A proline at the start of a short helix sits in the middle of this site on bmoB, the glycine betaine monooxygenase reductase subunit of Chromohalobacter israelensis. The binder was a 120-residue nanobody, numbered here sequentially along its chain. All structures and binding changes were computed, with nothing measured at the bench.

Target: MTQNFFNPVTTQTWTNGRHNVRCVKVIQETWDVRTFCFMADQPVLFFFKPGQFVTLELEIDGEAVMRSYTISSSPSVPYSFSITVKRLPDGRVSNWLHENLQVGSELVVHGPVGDFNVIDYPADKVLMLSGGVGVTPLMSMTRWFFDTNANVDLQFVHSARTPRDIIFHRELEHIFSRIPDFRLHIVCERGDESGEPWAGFRGYLAQAMLELMVPDYLEREIFCCGPTPYMKAVKQVLKSNGFDMSHYHEESFGATPADVRADVEELAEQAEAEMEAVDTADMLQVEFSNSGKSIRIMPEETVHAAAAKLGLHIPKACGMGICGTCKVKKLAGEVTMEHNGGITEEDEADGYILSCCSTPKSHVAIEF

Starting nanobody: EVQLVESGGRLVRTGGSLRLSCAASGRTFDWLAMSWFRQAPGKEREVVASINYDSNYVWHADFVKGRFTISRDNAKNTVYLQMNSLKPEDTAVYYCAQEDSEHYGEYDHWGQGTQVTVSS

Modelled complex:
């Protein structure tokens, strides 16, 4: 039996879109926080901008549910990606993930997306401010700077309720002990109630404490993520001291769960726009004769996806070759069609294909 | 299931004071940030004040600064908005809301609102 290895020379990078992934590791970070690690079944490089998020597409109690989580892992290790989830008393999705998501579980994710990232706002001096689970996008950024040997002066101030609630505590201490230009400050609102004393800063992040920890904070590019009152308090300190707020960045998760189904095609369109820079030498042309539009696609892409990229609306229901809703007439060329009974032999003899499960083997022409 | 119920809204004269209450029931009041919003007729809903669970981070919008004070009593699962020096432009429906603990900056539970009317 031989093991299958990624070929780093030929493995493709994912793009913003819909992805099937499998949970490959679960890590207990604190008493109520877990990290879930995912890989694709086919080899994929999970590059993204540190700070970006994905949206999970779940089925909970027979209902479709969409929920966004930051990618807490770094793209410097792109063979998997991770999210970090705190279990919450009323958290429908967070409780479901903690109770049901295990090694081997499969799910669909959408992304990566998000404007809160370090790639779009480069700076020599950075200040990261996090509260609670707001540490997750900043951990992705920190891991990236560490793994890539970034030439950055990094100050990280993390606020937690108690010492046992510090997410990634040991790893943060390790990273920040290894680099002279990296400084870590942790503020706990309460002492450790297990009887172990807390020797670090206590209380809450106020201007005087920030000035003590990071005297040059007004000279830094600032990335902030935490509860609204925390972020508002930080902004008030910055504005009151004349900080140029164009250098201040805070987390934004994007669309609400109620809009996710309507946004699926929008996410696919964003991914396709980013692929326009891809070399087309290995692509096959799909022509839609009635509309006069054509596109080159990879041989692994469906005729239905090609139409969608051109803004053409071929009806689709099941997407699996069962219902026949995506049936179109092929005028020329060859396809591979993997259907499950959604098309008759008479239809195939008349030149029909199921666009949702047909991929080109040659240049093809479709009557659409 | 989380329920938020506001109370205390009524008609008050300019310069008067009013205290709004938001009673929370269900399992999620603990550990969560709470905010007061208001919406005047024909205007967009706007945040008035926010407070974290331990009351260490307290924020008030500039248009109410010095006049309104948010507070919370965690033993009673209640959030308050003390409103002093009221002006006619404070007339609105006031809502309390619970921040989404998975998506900071978003609010997943809202009360039905309480009407505050300030007469000249």
């Amino acid at each position: 039996m031989t093991q299958n290895f990624f070929n780093p020379v030929t493995t493709q990078t994912w793009t913003n879109g819909r992805h099937n992934v499998r949970c490959v590791k679960v890590i207990q970070e604190t008493w109520d926080v877990r990290t879930f690690c995912f890989m694709a079944d086919q080899p994929v490089l999970f590059f993204f901008k540190p700070g970006q998020f994905v949206t999970l597409e779940l089925e909970i109690d027979g209902e479709a549910v969409m929920r966004s989580y930051t990618i807490s892992s770094s793209p410097s290790v792109p063979y998997s990606f991770s999210i970090t989830v705190k279990r919450l008393p009323d958290g429908r999705v967070s409780n479901w993930l903690h109770e049901n998501l295990q090694v081997g579980s499969e799910l669909v994710v959408h992304g990566p997306v998000g404007d809160f990232n370090v790639i779009d706002y480069p700076a020599d001096k950075v200040l990261m401010l996090s509260g609670g689970v707001g540490v997750t996008p900043l951990m992705s950024m920190t891991r990236w700077f560490f793994d890539t040997n970034a030439n950055v002066d990094l100050q990280f101030v993390h606020s937690a309720r108690t010492p046992r609630d510090i997410i990634f505590h040991r790893e943060l201490e390790h990273i920040f002990s290894r680099i002279p230009d990296f400084r870590l400050h942790i503020v706990c609102e309460r002492g450790d109630e297990s009887g172990e004393p807390w020797a670090g800063f206590r209380g809450y992040l106020a201007q005087a404490m920030l000035e003590l920890m990071v005297p040059d904070y007004l000279e830094r590019e600032i990335f902030c993520c935490g509860p609204t009152p925390y972020m508002k308090a930080v902004k008030q300190v910055l504005k009151s001291n004349g900080f140029d707020m164009s250098h201040y960045h805070e987390e934004s998760f994007g669309a609400t769960p109620a809009d996710v189904r309507a946004d699926v095609e929008e996410l696919a369109e964003q991914a396709e726009a980013e692929m326009e820079a891809v070399d087309t030498a290995d692509m096959l042309q799909v022509e839609f004769s009635n509309s006069g539009k054509s596109i080159r696609i990879m041989p692994e892409e469906t005729v239905h996806a090609a139409a969608a990229k051109l803004g053409l609306h071929i009806p689709k229901a099941c997407g699996m070759g069962i219902c026949g809703t995506c049936k179109v007439k092929k005028l020329a060329g060859e396809v591979t069609m993997e259907h499950n009974g959604g098309i008759t032999e008479e239809d195939e003899a008349d030149g029909y294909i199921l666009s949702c499960c047909s991929t080109p083997k040659s240049h093809v022409a479709i009557e659409f | 299931e989380v329920q938020l119920v506001e109370s205390g809204g009524r008609l008050v004269r300019t310069g008067g004071s009013l205290r709004l209450s938001c009673a929370a029931s269900g399992r999620t009041f603990d550990w969560l940030a709470m905010s007061w919003f208001r919406q005047a007729p024909g205007k967009e809903r706007e945040v008035v004040a926010s407070i974290n669970y331990d009351s260490n981070y307290v924020w008030h919008a500039d248009f109410v600064k010095g006049r309104f004070t948010i507070s919370r009593d965690n033993a009673k699962n209640t959030v308050y908005l003390q409103m002093n020096s009221l002006k006619p432009e404070d007339t609105a429906v006031y809502y309390c809301a619970q921040e989404d603990s998975e998506h900071y900056g978003e609010y997943d539970h809202w009360g039905q609102g309480t009407q505050v009317t300030v007469s000249s």

That proline, P229, lay against binder residues A33, S50, N52 and Y57, while CDR3 reached the target's R67 to Y69 strand and G226 to T228 stretch. Each mutant was compared with the best design so far, which I call the template.

Summary for L32W: a neutral change in predicted binding, so the template stayed. In CDR1, L32 had no consistent partner, whereas tryptophan reached target L88 and P89. Binder S101 lost its own contact with that leucine, which may have offset the gain.

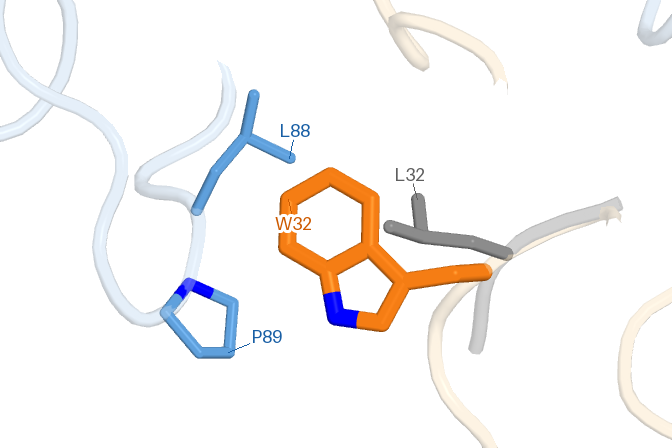
L32W beside target L88 and P89, with the old side chain gray, the new one orange and target residues blue. Each close-up shows one of several predicted models, with close polar atoms joined by dashes; a bond that most other predictions lack is treated as absent in the text.

Next came L32Y, which enhanced modelled binding and became the template. Tyrosine rested against target L88, and binder W31 traded target R161 for the target's own W31. Reaching L88 cannot be the whole explanation, since tryptophan did too; perhaps the smaller ring fitted without displacing binder S101.

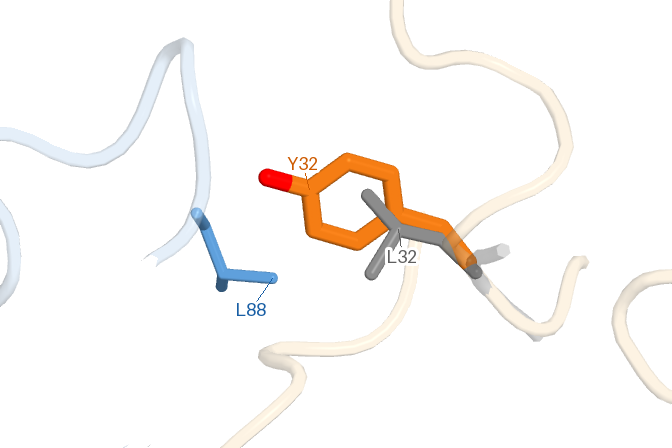
L32Y with target L88.

Introducing N56V into CDR2 left predicted affinity about the same, and it was not kept. Asparagine had hydrogen-bonded to target E189 and touched Y204, while valine, lacking a polar side chain, retained only Y204. The pose shifted, adding hydrogen bonds to target P89 and D90 but losing salt bridges to R67 and R190, possibly an even trade.

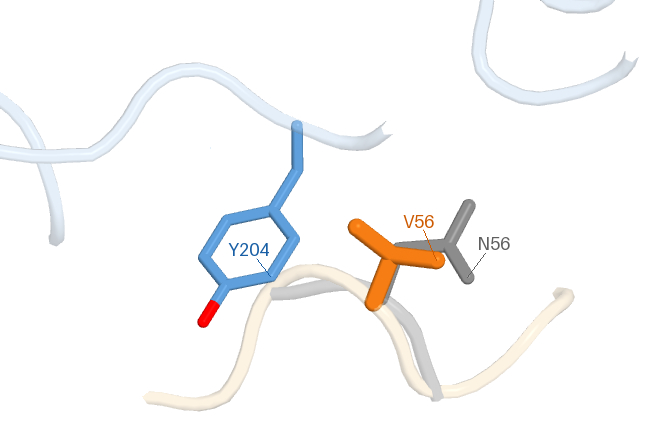
N56V with target Y204, the old binder overlaid on the new pose.

Against the template, Q98R was predicted to give a better binder, and it was carried forward. The CDR3 glutamine had no regular contact, and arginine only grazed target D90. Attraction to that acidic side chain is a plausible reason, as later templates showed a salt bridge there. Binder H103 also gained a hydrogen bond to target R67.

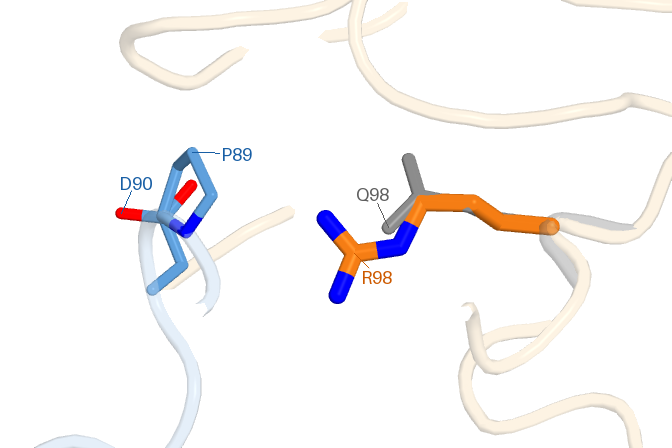
Q98R with target P89 and D90, the old binder overlaid on the new pose.

For S50N, the computed verdict was neutral, leaving the template as it was. This CDR2 serine touched target P229, and the longer asparagine reached K232 as well. However, binder Y57 and E99 lost packing against target L205 and P227, respectively, which may have cancelled any benefit.

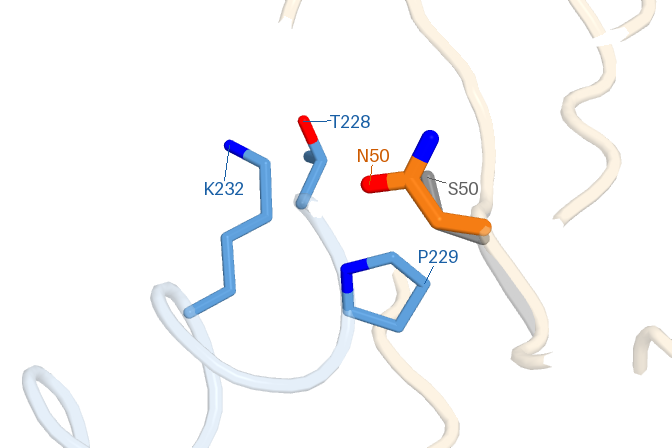
S50N with target T228, P229 and K232.

With H103L in CDR3, modelled binding was essentially unaffected, and histidine stayed. It had hydrogen-bonded to target R67 and the S68 backbone while leaning on R67 and F253. Leucine simply nestled against S68 and F253, suggesting that nonpolar packing could stand in for those hydrogen bonds.

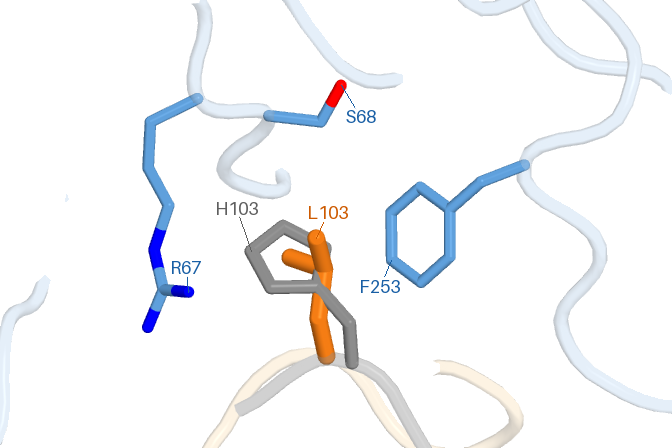
H103L with target R67, S68 and F253.

Introducing S50T slightly increased predicted affinity, giving a new template. Both residues touched target P229, but threonine adds a methyl group while keeping the hydroxyl, and may have fitted the ring more snugly. Binder D54 also gained a salt bridge to target R161, and binder N56 a hydrogen bond to target E189.

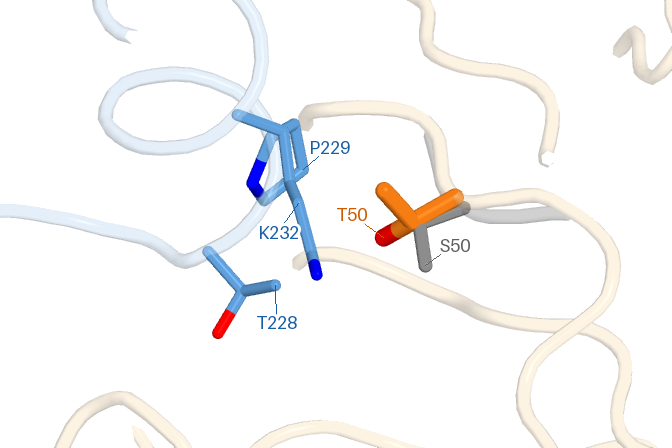
S50T with target T228, P229 and K232.

Compared with that template, the CDR2 double mutant Y53R/Y57N was expected to bind about equally well, and it was set aside. Arginine gave up the tyrosine's hydrogen bond to target E189 and brought positive charge near K86 and R161. Asparagine kept target Y204 and P229 but lost L205, Y230 and A233. These changes look costly, and the contacts do not readily explain the tolerance.

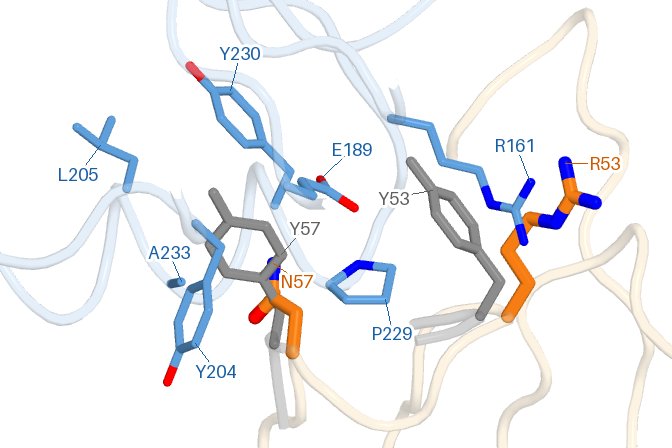
Y53R and Y57N with target R161, E189, Y204, L205, P229, Y230 and A233.

Summary for R98N with E99S: a large predicted setback, and neither was kept. In the template's CDR3, R98 formed a salt bridge with target D90, while binder E99 lay against target P227 and hydrogen-bonded to both the side chain and backbone of T228. The mutant could not be placed reliably. Shorter, uncharged side chains probably could not maintain those links, though this pair did not separate their effects.

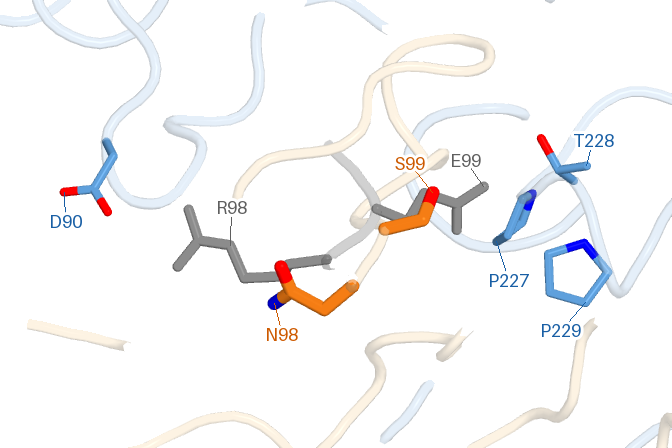
R98N and E99S with target D90, P227, T228 and P229.

Next came N52W with W59Y in CDR2, which greatly diminished modelled binding and was dropped. Binder N52 had touched only target P229; tryptophan also met G131, G132, P227 and Y230, and the pose shifted. Either aromatic at binder position 59 contacted target K232. Binder T28 and Y32 lost their hydrogen bonds to target D90. My guess is that bulk at 52 pushed the nanobody out of position, but neither substitution was tested alone.

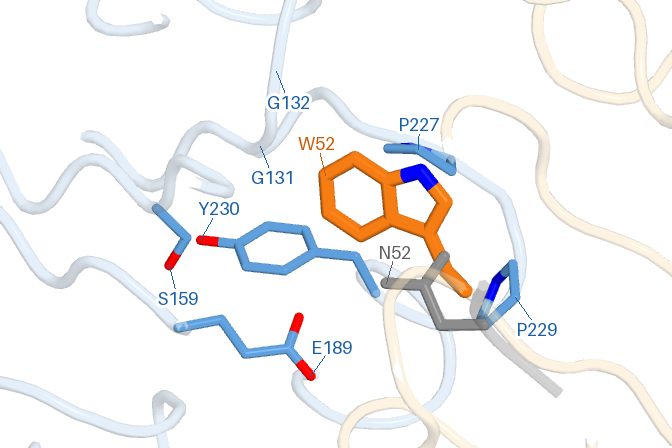
N52W with target G131, G132, S159, E189, P227, P229 and Y230.

Introducing N52S and N56G together increased predicted affinity, and both entered the template. Serine preserved the contact with target P229, while glycine gave up the hydrogen bond to E189 and only brushed Y204. Between them, binder D54 gained a hydrogen bond to target Y204, and binder Y53 reached target R190. Smaller residues may have let CDR2 settle more comfortably, although the credit belongs to the pair.

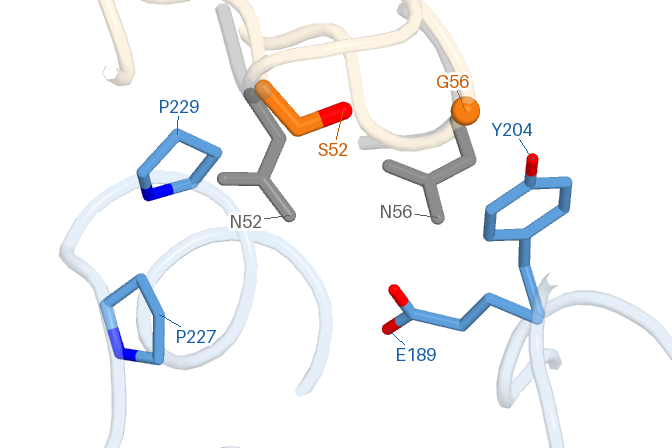
N52S and N56G with target E189, Y204, P227 and P229.

Against this template, Y32N with E99I was predicted to make a far poorer binder, and it was discarded. Binder Y32 had hydrogen-bonded to target D90, and binder E99 to target T228. No trustworthy arrangement emerged for the mutant. Isoleucine's side chain cannot accept hydrogen bonds and asparagine lacks tyrosine's reach, so either could have contributed.

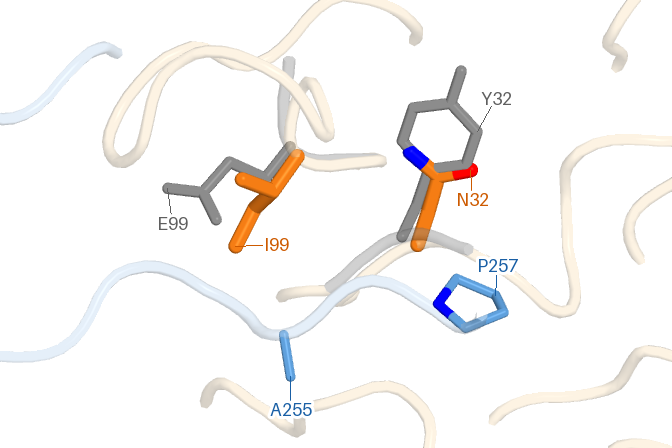
Y32N and E99I with target A255 and P257, the old binder overlaid on the new pose.

For E99R alone, the computed result was a severe setback, so glutamate stayed. Its hydrogen bonds to target T228 gave way to a complex too uncertain to interpret. T228 begins a helix, where exposed backbone NH groups generally welcome a carboxylate and suit arginine poorly. Losing that pairing could explain why all three mutants lacking binder E99 fared so badly.

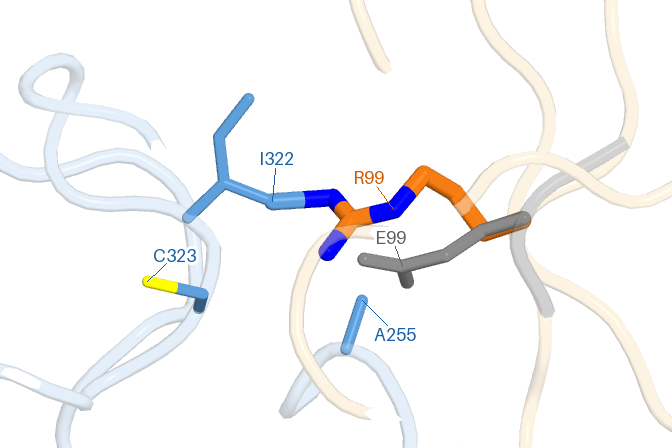
E99R with target A255, I322 and C323, the old binder overlaid on the new pose.

With E102L in CDR3, modelled binding was sharply diminished, and the template stood. Glutamate had hydrogen-bonded to target Y69 and rested on L88. The nanobody adopted a different pose, with leucine against target G131, S159, A160, E189 and Y230. The polar link to Y69 may therefore have helped hold CDR3 in place.

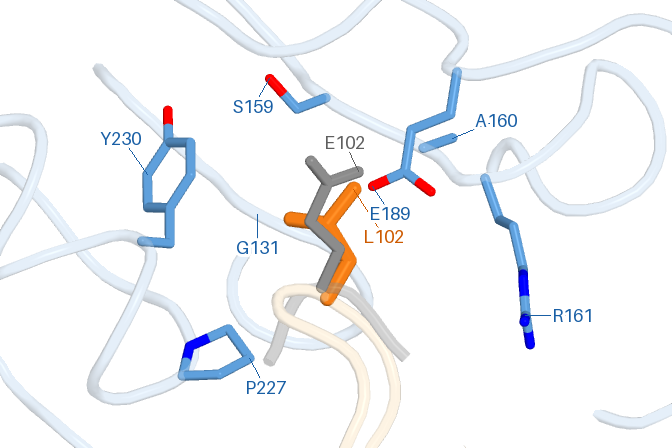
E102L with target G131, S159, A160, R161, E189, P227 and Y230, the old binder overlaid on the new pose.

The best design of the series carried L32Y, S50T, N52S, N56G and Q98R, and was predicted to bind far better than the start, with a confidently modelled interface.

Final nanobody: EVQLVESGGRLVRTGGSLRLSCAASGRTFDWYAMSWFRQAPGKEREVVATISYDSGYVWHADFVKGRFTISRDNAKNTVYLQMNSLKPEDTAVYYCAREDSEHYGEYDHWGQGTQVTVSS

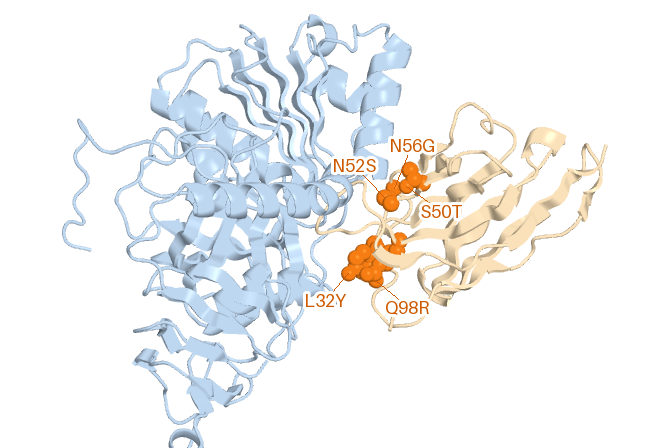
The whole final complex, with the target pale blue, the binder pale orange and side chains that differ from the start as orange spheres.

The predictions favored, above all, two CDR3 glutamates: E99 facing target T228, and E102 facing target Y69. They also favored binder Y32 and R98, offering a hydroxyl and a positive charge to target D90. Around target P229, they preferred small side chains, with threonine slightly ahead at binder position 50, and serine at 52 paired with glycine at 56. Binder Y104 lay against target V133, G226 and P227 but was never varied, while binder positions 53, 57 and 103 tolerated the substitutions tried.

On this evidence, I would avoid replacing either glutamate or combining N52W with W59Y. I would also be wary of adding bulk just to reach more of the target, because the predictions favored side chains that fitted while leaving the surrounding interface largely in place.